The starting design is a 72-residue minibinder that rests two helices against NosA, a type III export apparatus protein from Vibrionaceae. All structures and binding outcomes here come from computation, not experiment.

Target: MLDQMMKSLAVTLGVEDFIASNNGSYDIEVDQMSLTIRKQSSWLVWETVLPFQFEQHLNYQQEQALKHCMQLSLKTLRNAQSTLTVDHNNQLMVQGKMSMVNAAQEEFYSQLSQHVNLVAQFSDLLEHQSVNHSVNHRVWIP

Starting design: MEKSIEERIVDIFIEAVKELMEEYKDSEDAEELLENIEIFLEKFGEYFGDDEFFNYFRVEVTKIIYDFLNSN

Predicted structure:
Amino acid sequence: MLDQMMKSLAVTLGVEDFIASNNGSYDIEVDQMSLTIRKQSSWLVWETVLPFQFEQHLNYQQEQALKHCMQLSLKTLRNAQSTLTVDHNNQLMVQGKMSMVNAAQEEFYSQLSQHVNLVAQFSDLLEHQSVNHSVNHRVWIP
Amino acid sequence: MEKSIEERIVDIFIEAVKELMEEYKDSEDAEELLENIEIFLEKFGEYFGDDEFFNYFRVEVTKIIYDFLNSN
């Protein structure tokens, strides 16, 4: 069950037990990253909302950053069960899942660790592209 | 044809696949890339099911793969 896996995770991390929400999901924070872990049918699902809110339209730099994130994902997908996606609130997120039927605690920990690493890489790509193109262009300086 | 940000991101992902396939056109790693694309389509489909944006993505990526295989 998810509750038993979350208790074991707390022991491994050396922290107090995580407390489930009313719907049975867990909202935790790892290295300043929000992480939601829930059961959906026979799947264990985990997700992080990226700290970037896009406007209704993407600028060129944002499009390039997303393209590079997708390409990174495709080059490394075999090692991680998480991928970049978008929710219905125009929030970028990283989602992953594994089957609860054969869930091993060691695999769960491994996948969360890889997920955190992917989130960090995507965040770096999104920030780096935005900063480099938007800040230092001066058209009118002789 | 107005596009939501989700539709725009799907189009960007399609472009990303197209560019990556062209980069890997003569690479020894092209088979690995194709396998990763298939894995991505399976996982993304499990999350979205009959979602209109995913179905569009799946069709367009399949065309890219088909064109790649028939060009070599």

The binder's first helix follows a target helix, laying Ile12, Phe13, Ala16 and Leu20 along the stretch from the target's Leu66 to Lys75. Its second helix covers the target's Leu74 and Leu77 and reaches the neighbouring strands. Each variant is made from the best design so far and compared with it.

The binder's Glu19 forms a salt bridge with the target's Lys67, while Asn36 hydrogen-bonds to the target backbone at Leu74 and rests on Leu77. If we make E19K+N36D, do we lose predicted affinity?

Result: Yes, it falls sharply. No reliable bound arrangement emerges, so the cause is uncertain. Lys19 could repel Lys67, and aspartate cannot donate a hydrogen bond as asparagine does.

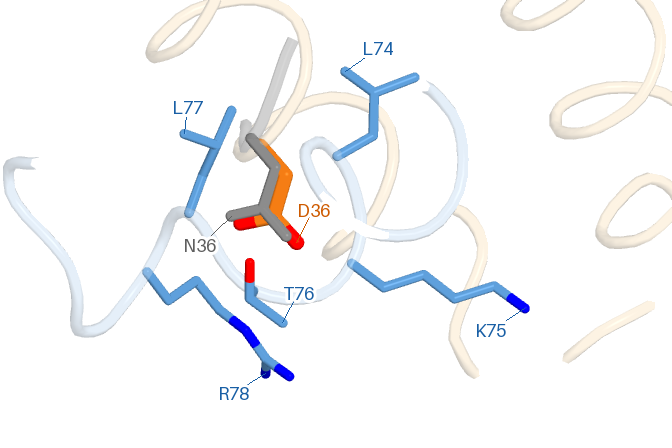
N36D beside target residues Leu74 to Arg78, with the old side chain gray, the new one orange and the target's residues blue. Throughout, dashed lines are the polar contacts of just the one model drawn; the text goes by what most predictions agree on, which may be fewer bonds.

The binder's Leu20 lies against the target's Gln71, Leu74 and Lys75, and Ile37 also meets Leu74. Suppose we introduce L20G+I37H. What happens to predicted binding?

Result: It weakens greatly. Gly20 only grazes Gln71, and His37 finds no stable partner. Together they probably strip the hydrophobic cover from Leu74, and glycine may also loosen the helix.

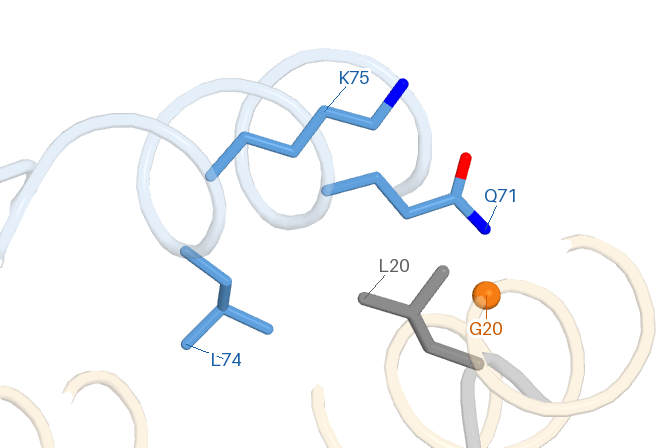
L20G with the target's Gln71, Leu74 and Lys75.

The binder's Leu33 just brushes the target's Leu74. Does L33R leave modelled binding better or worse?

Result: Worse. Arg33 makes no lasting contact, and the binder's Glu15 loses its salt bridge to the target's Lys67. A positive charge may be unwelcome beside Leu74 and Lys75, or leucine may help support the binder's fold.

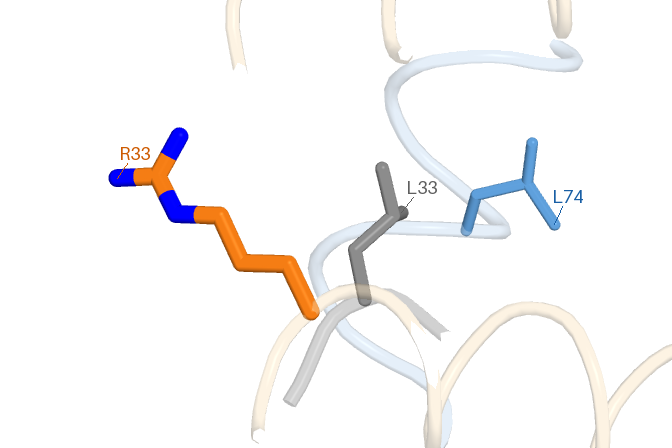
L33R with the target's Leu74.

The binder's Glu46 pairs with the target's Lys97. Does E46K strengthen predicted binding?

Result: No, it stays about the same, and we keep the starting design. Lys46 hardly reaches Lys97. The lost salt bridge seems to be worth little, perhaps because water competes for both charges.

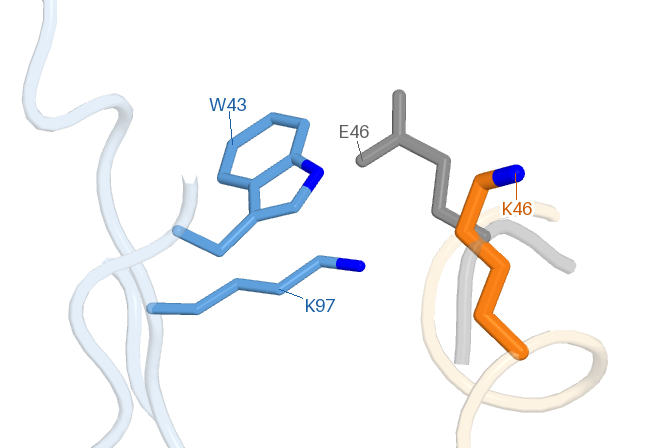
E46K with the target's Trp43 and Lys97.

The binder's Glu6 and Phe48 make only glancing contact with the target's Asn90 and Thr85, respectively. We need a binder predicted to be at least as good as the best design so far. Does E6L+F48L clear that bar?

Result: Yes, it surpasses it, and both mutations carry forward. Leu6 settles against the target's Val86 and His88, Leu48 skims Val86, and the binder's Phe13 gains the target's Leu66. Better hydrophobic cover around Val86 is a plausible reason, though neither mutation is tested alone.

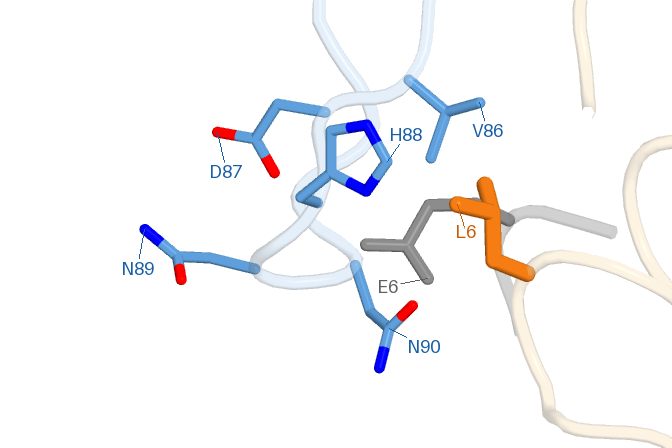
E6L with target residues Val86 to Asn90.

The binder's Phe13 sits among the target's Leu66, Met70 and Leu84, and Ile39 leans on Leu77. Is F13Q+I39S predicted to be beneficial, detrimental or neutral?

Result: Detrimental. Gln13 retains only Met70, and Ser39 scarcely reaches Leu77. These polar replacements probably leave greasy target surfaces poorly covered.

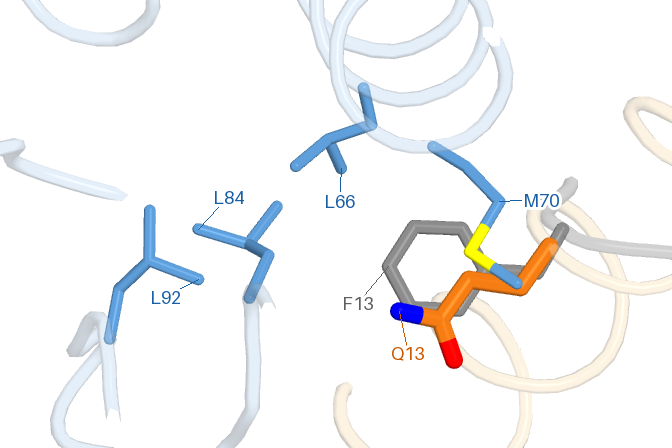
F13Q with the target's Leu66, Met70, Leu84 and Leu92.

The binder's Ala16 nestles against the target's Lys67, Met70 and Gln71, its backbone hydrogen-bonded to Gln71. Phe57, on the binder's third helix, grazes Met70. Does A16S+F57Y cost us predicted affinity?

Result: Yes, it falls. Ser16 trades alanine's contacts for a hydrogen bond to the Lys67 backbone, and Tyr57 has no consistent target contact. The snug site at 16 may dislike a hydroxyl, though the change at 57 could also matter.

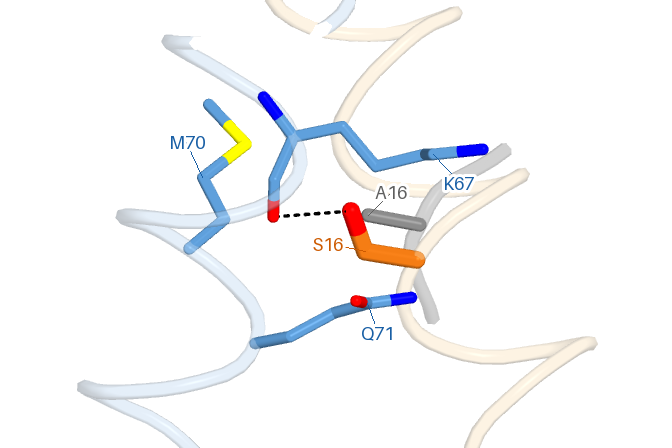
A16S with the target's Lys67, Met70 and Gln71.

The binder's Phe40 spans the target's Met70, Leu74, Leu77 and Thr83, while Leu48 skims Val86. What would F40N+L48F do to modelled binding?

Result: It would probably weaken. Asn40 holds only Leu74, and the restored Phe48 makes no stable contact. Losing a broad aromatic surface at 40 is a likely cause, but this variant also undoes half of the earlier gain's pair of mutations.

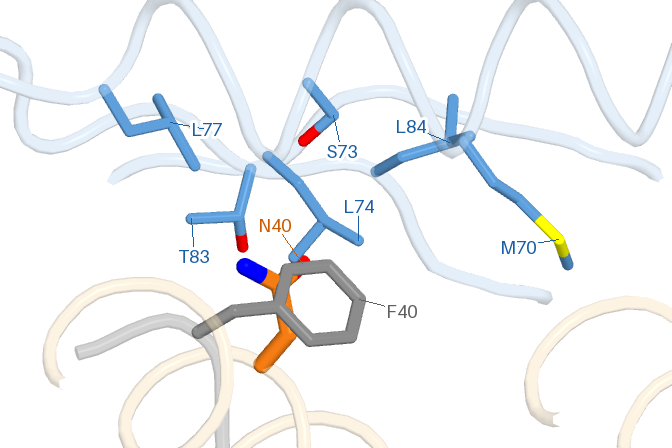
F40N with the target's Met70, Leu74, Leu77, Thr83 and Leu84.

The binder's Leu33 lightly touches the target's Leu74, and Phe53 rests on His88. Is predicted binding better or worse with L33Y+F53K?

Result: Neither; it looks about equal, and the pair is not kept. Tyr33 lies against the target's Lys75, while Lys53 lets go of His88. Either both changes are mild, or a gain offsets a loss.

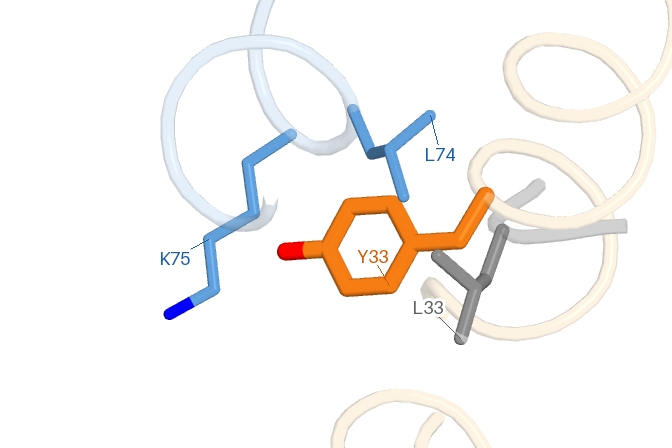
L33Y with the target's Leu74 and Lys75.

The binder's Glu19 and Glu46 form salt bridges with the target's Lys67 and Lys97, respectively. Does E19S+E46I strengthen computed binding?

Result: No, it stays about level, so neither is adopted. Ser19 only brushes Lys67 and Gln71, while Ile46 meets the target's Val45 and Lys97. The binder's Glu15 also loses its bridge to Lys67. These charge pairs appear dispensable, unless the new packing compensates.

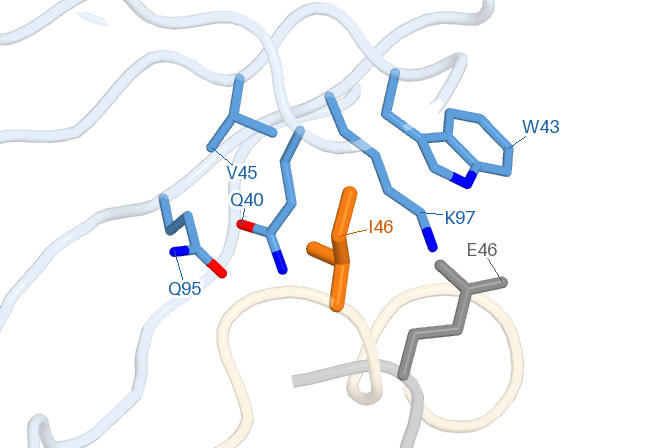
E46I with the target's Val45, Gln95 and Lys97.

The binder's Arg8 lies on the target's Leu58 and pairs with Glu63, while Asp51, in a loop, has no regular partner. Is R8D+D51S predicted to be at least as good as the best design so far?

Result: Yes, it roughly matches it, without replacing it. Asp8 barely reaches Leu58, and Ser51 stays clear of the target. Tolerating a charge reversal suggests that the bridge to Glu63 contributes little.

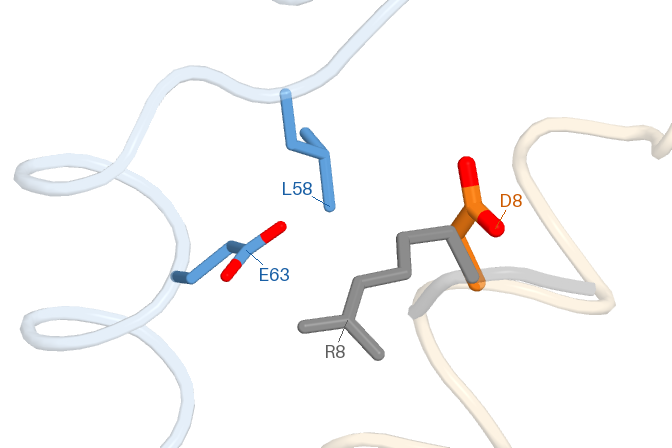
R8D with the target's Leu58 and Glu63.

Back at the binder's Ala16, tucked against the target's Lys67, Met70 and Gln71, and Phe57, which grazes Met70, which predicted label fits A16I+F57M: beneficial, detrimental or neutral?

Result: Strongly detrimental. Ile16 keeps the same neighbours but loses the hydrogen bond to Gln71, and Met57 makes no stable contact. The binder's Leu6 and Arg8 also lose packing, as though extra bulk levers the helix away. Both variants at 16 also replace Phe57, so the blame cannot be divided.

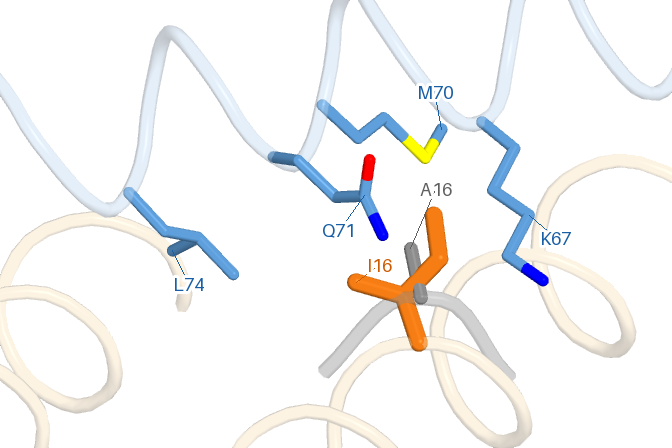
A16I with the target's Lys67, Met70, Gln71 and Leu74.

The binder's Glu19 pairs with the target's Lys67, and Leu33 sits at the fringe of Leu74. If we make E19R+L33G, does predicted affinity drop?

Result: Yes, steeply. Arg19 puts a positive charge close to Lys67, Gly33 offers no contact, and the binder's Ala16 and Ile37 lose hold of the target's Gln71 and Leu74. Since serine is tolerated at 19, repulsion looks more important than the missing salt bridge. Glycine may also destabilise the second helix.

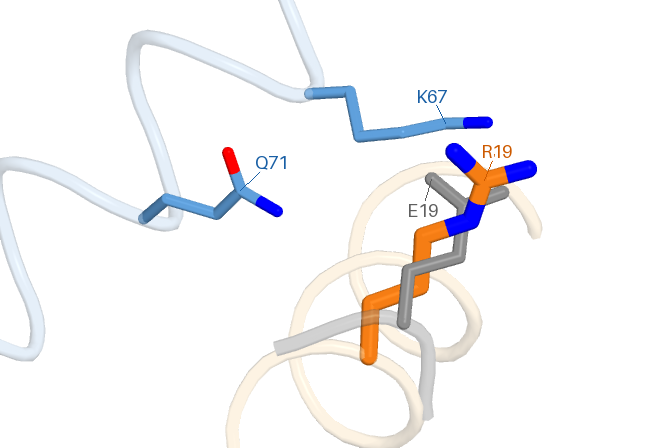
E19R with the target's Lys67 and Gln71.

The binder's Val17 lightly touches the target's Met70 and Leu74. Suppose we introduce V17Y. How does modelled binding respond?

Result: It weakens. Tyr17 does pack against Leu74, but the binder's Arg8 and Phe13 lose the target's Leu58 and Leu66. The large ring probably crowds the interface and shifts the first helix.

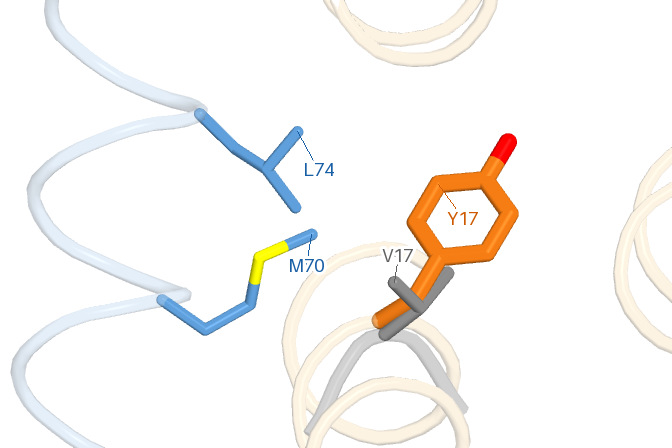
V17Y with the target's Met70 and Leu74.

The binder's Met1 has no lasting target contact, while Ile5 now rests on the target's Phe54, Gln56, His57 and Asn90. Does M1G+I5K leave predicted binding better or worse?

Result: Better, and both mutations carry forward. Lys5 stays against Phe54 and hydrogen-bonds to the target backbone at Glu55, while Gly1 remains uninvolved. Lysine may suit this loop by combining a greasy stem with a polar tip, although M1G could contribute indirectly.

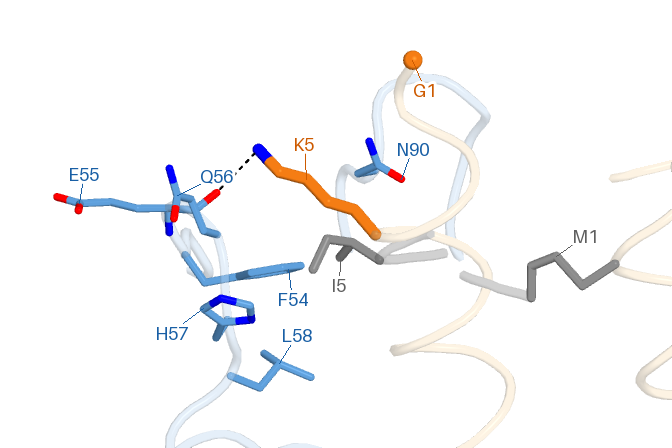
I5K and M1G, shown with target residues Phe54 to Leu58 and Asn90.

In this new design, the binder's Arg8 keeps its salt bridge to the target's Glu63 but no longer lies on Leu58. Does R8Q strengthen predicted binding?

Result: Yes, and it joins the best design so far. Gln8 hydrogen-bonds to the target backbone at Gln56 and Leu58 and packs against Leu58. Farther off, the binder's Tyr47 gains the target's Asp87 and Met93. Glutamine's amide seems to fit the loop backbone in a way that neither arginine nor the shorter aspartate does.

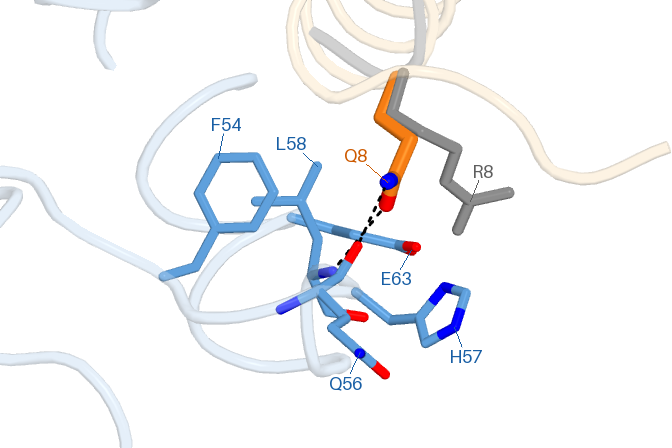
R8Q with the target's Phe54, Gln56, His57, Leu58 and Glu63.

The binder's Val17 grazes the target's Met70 and Leu74, and Phe44 covers Thr85 and Val86. Is V17T+F44N expected to bind at least as well as the best design so far?

Result: Yes, it is about level, though it is not carried forward. Thr17, close to valine in size, fits against Leu74. Asn44 hydrogen-bonds to Thr85 and the backbone of the target's Leu84, which may make up for the lost aromatic packing.

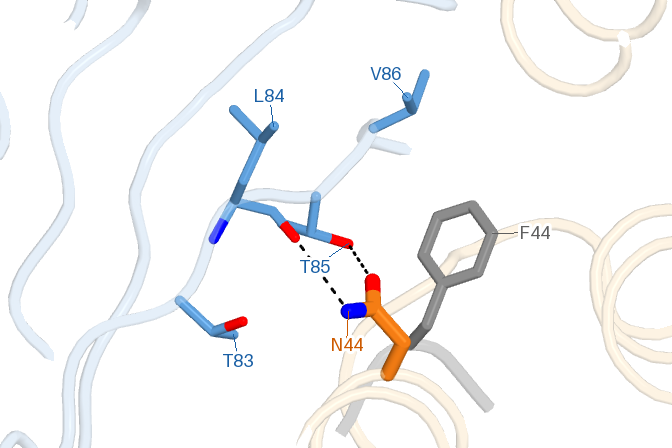
F44N with target residues Thr83 to Val86.

The binder's Glu35, paired with the target's Arg78 at the start, now has no steady partner. Would the predictions label E35D beneficial, detrimental or neutral?

Result: Neutral, so Glu35 stays. Asp35 forms a salt bridge with Arg78, while the binder's Tyr47 swaps some partners. Again, a charge pair appears to add little.

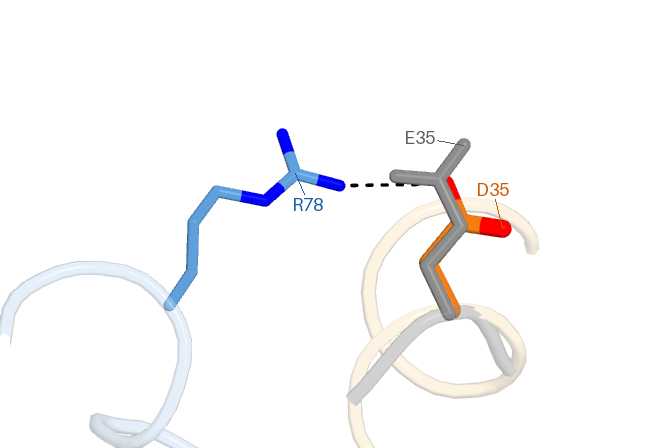
E35D with the target's Arg78.

The best design overall carries M1G+I5K+E6L+R8Q+F48L. It is predicted to bind far better than the starting design, with a confidently modelled interface.

Final design: GEKSKLEQIVDIFIEAVKELMEEYKDSEDAEELLENIEIFLEKFGEYLGDDEFFNYFRVEVTKIIYDFLNSN

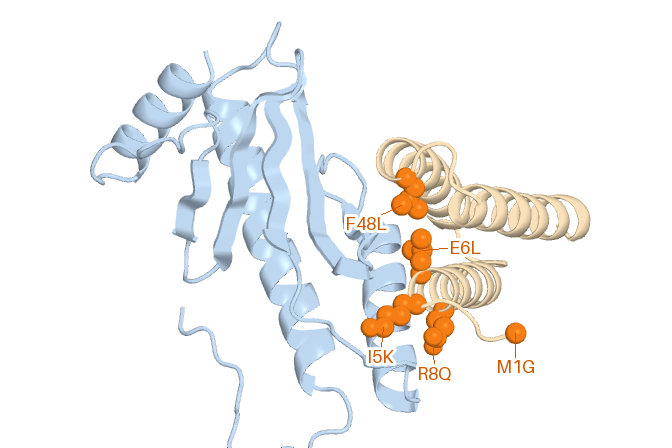
The whole final complex, with the target pale blue, the binder pale orange and side chains that differ from the start as orange spheres.

The predictions favor a hydrophobic centre over the target's Leu66, Met70, Leu74, Leu77 and Leu84. On the binder, that means aromatics at 13 and 40, aliphatic side chains at 20, 37 and 39, alanine at 16 and something valine-sized at 17. Leucines at 6 and 48 extend the cover toward the target's Val86 and His88. Against the target loop from Phe54 to Leu58, the predictions prefer side chains that both pack and hydrogen-bond to backbone, as the binder's Lys5 and Gln8 do. Many of these preferences rest on paired mutations, so individual contributions remain uncertain.

Salt bridges from binder positions 8, 35 and 46 look optional, and 44 can accept a hydrogen-bonding side chain. The predictions argue against positive charge at 19 facing the target's Lys67, arginine at 33, extra bulk at 16 or 17, glycine in the contacting helices, and polar replacements in the hydrophobic centre.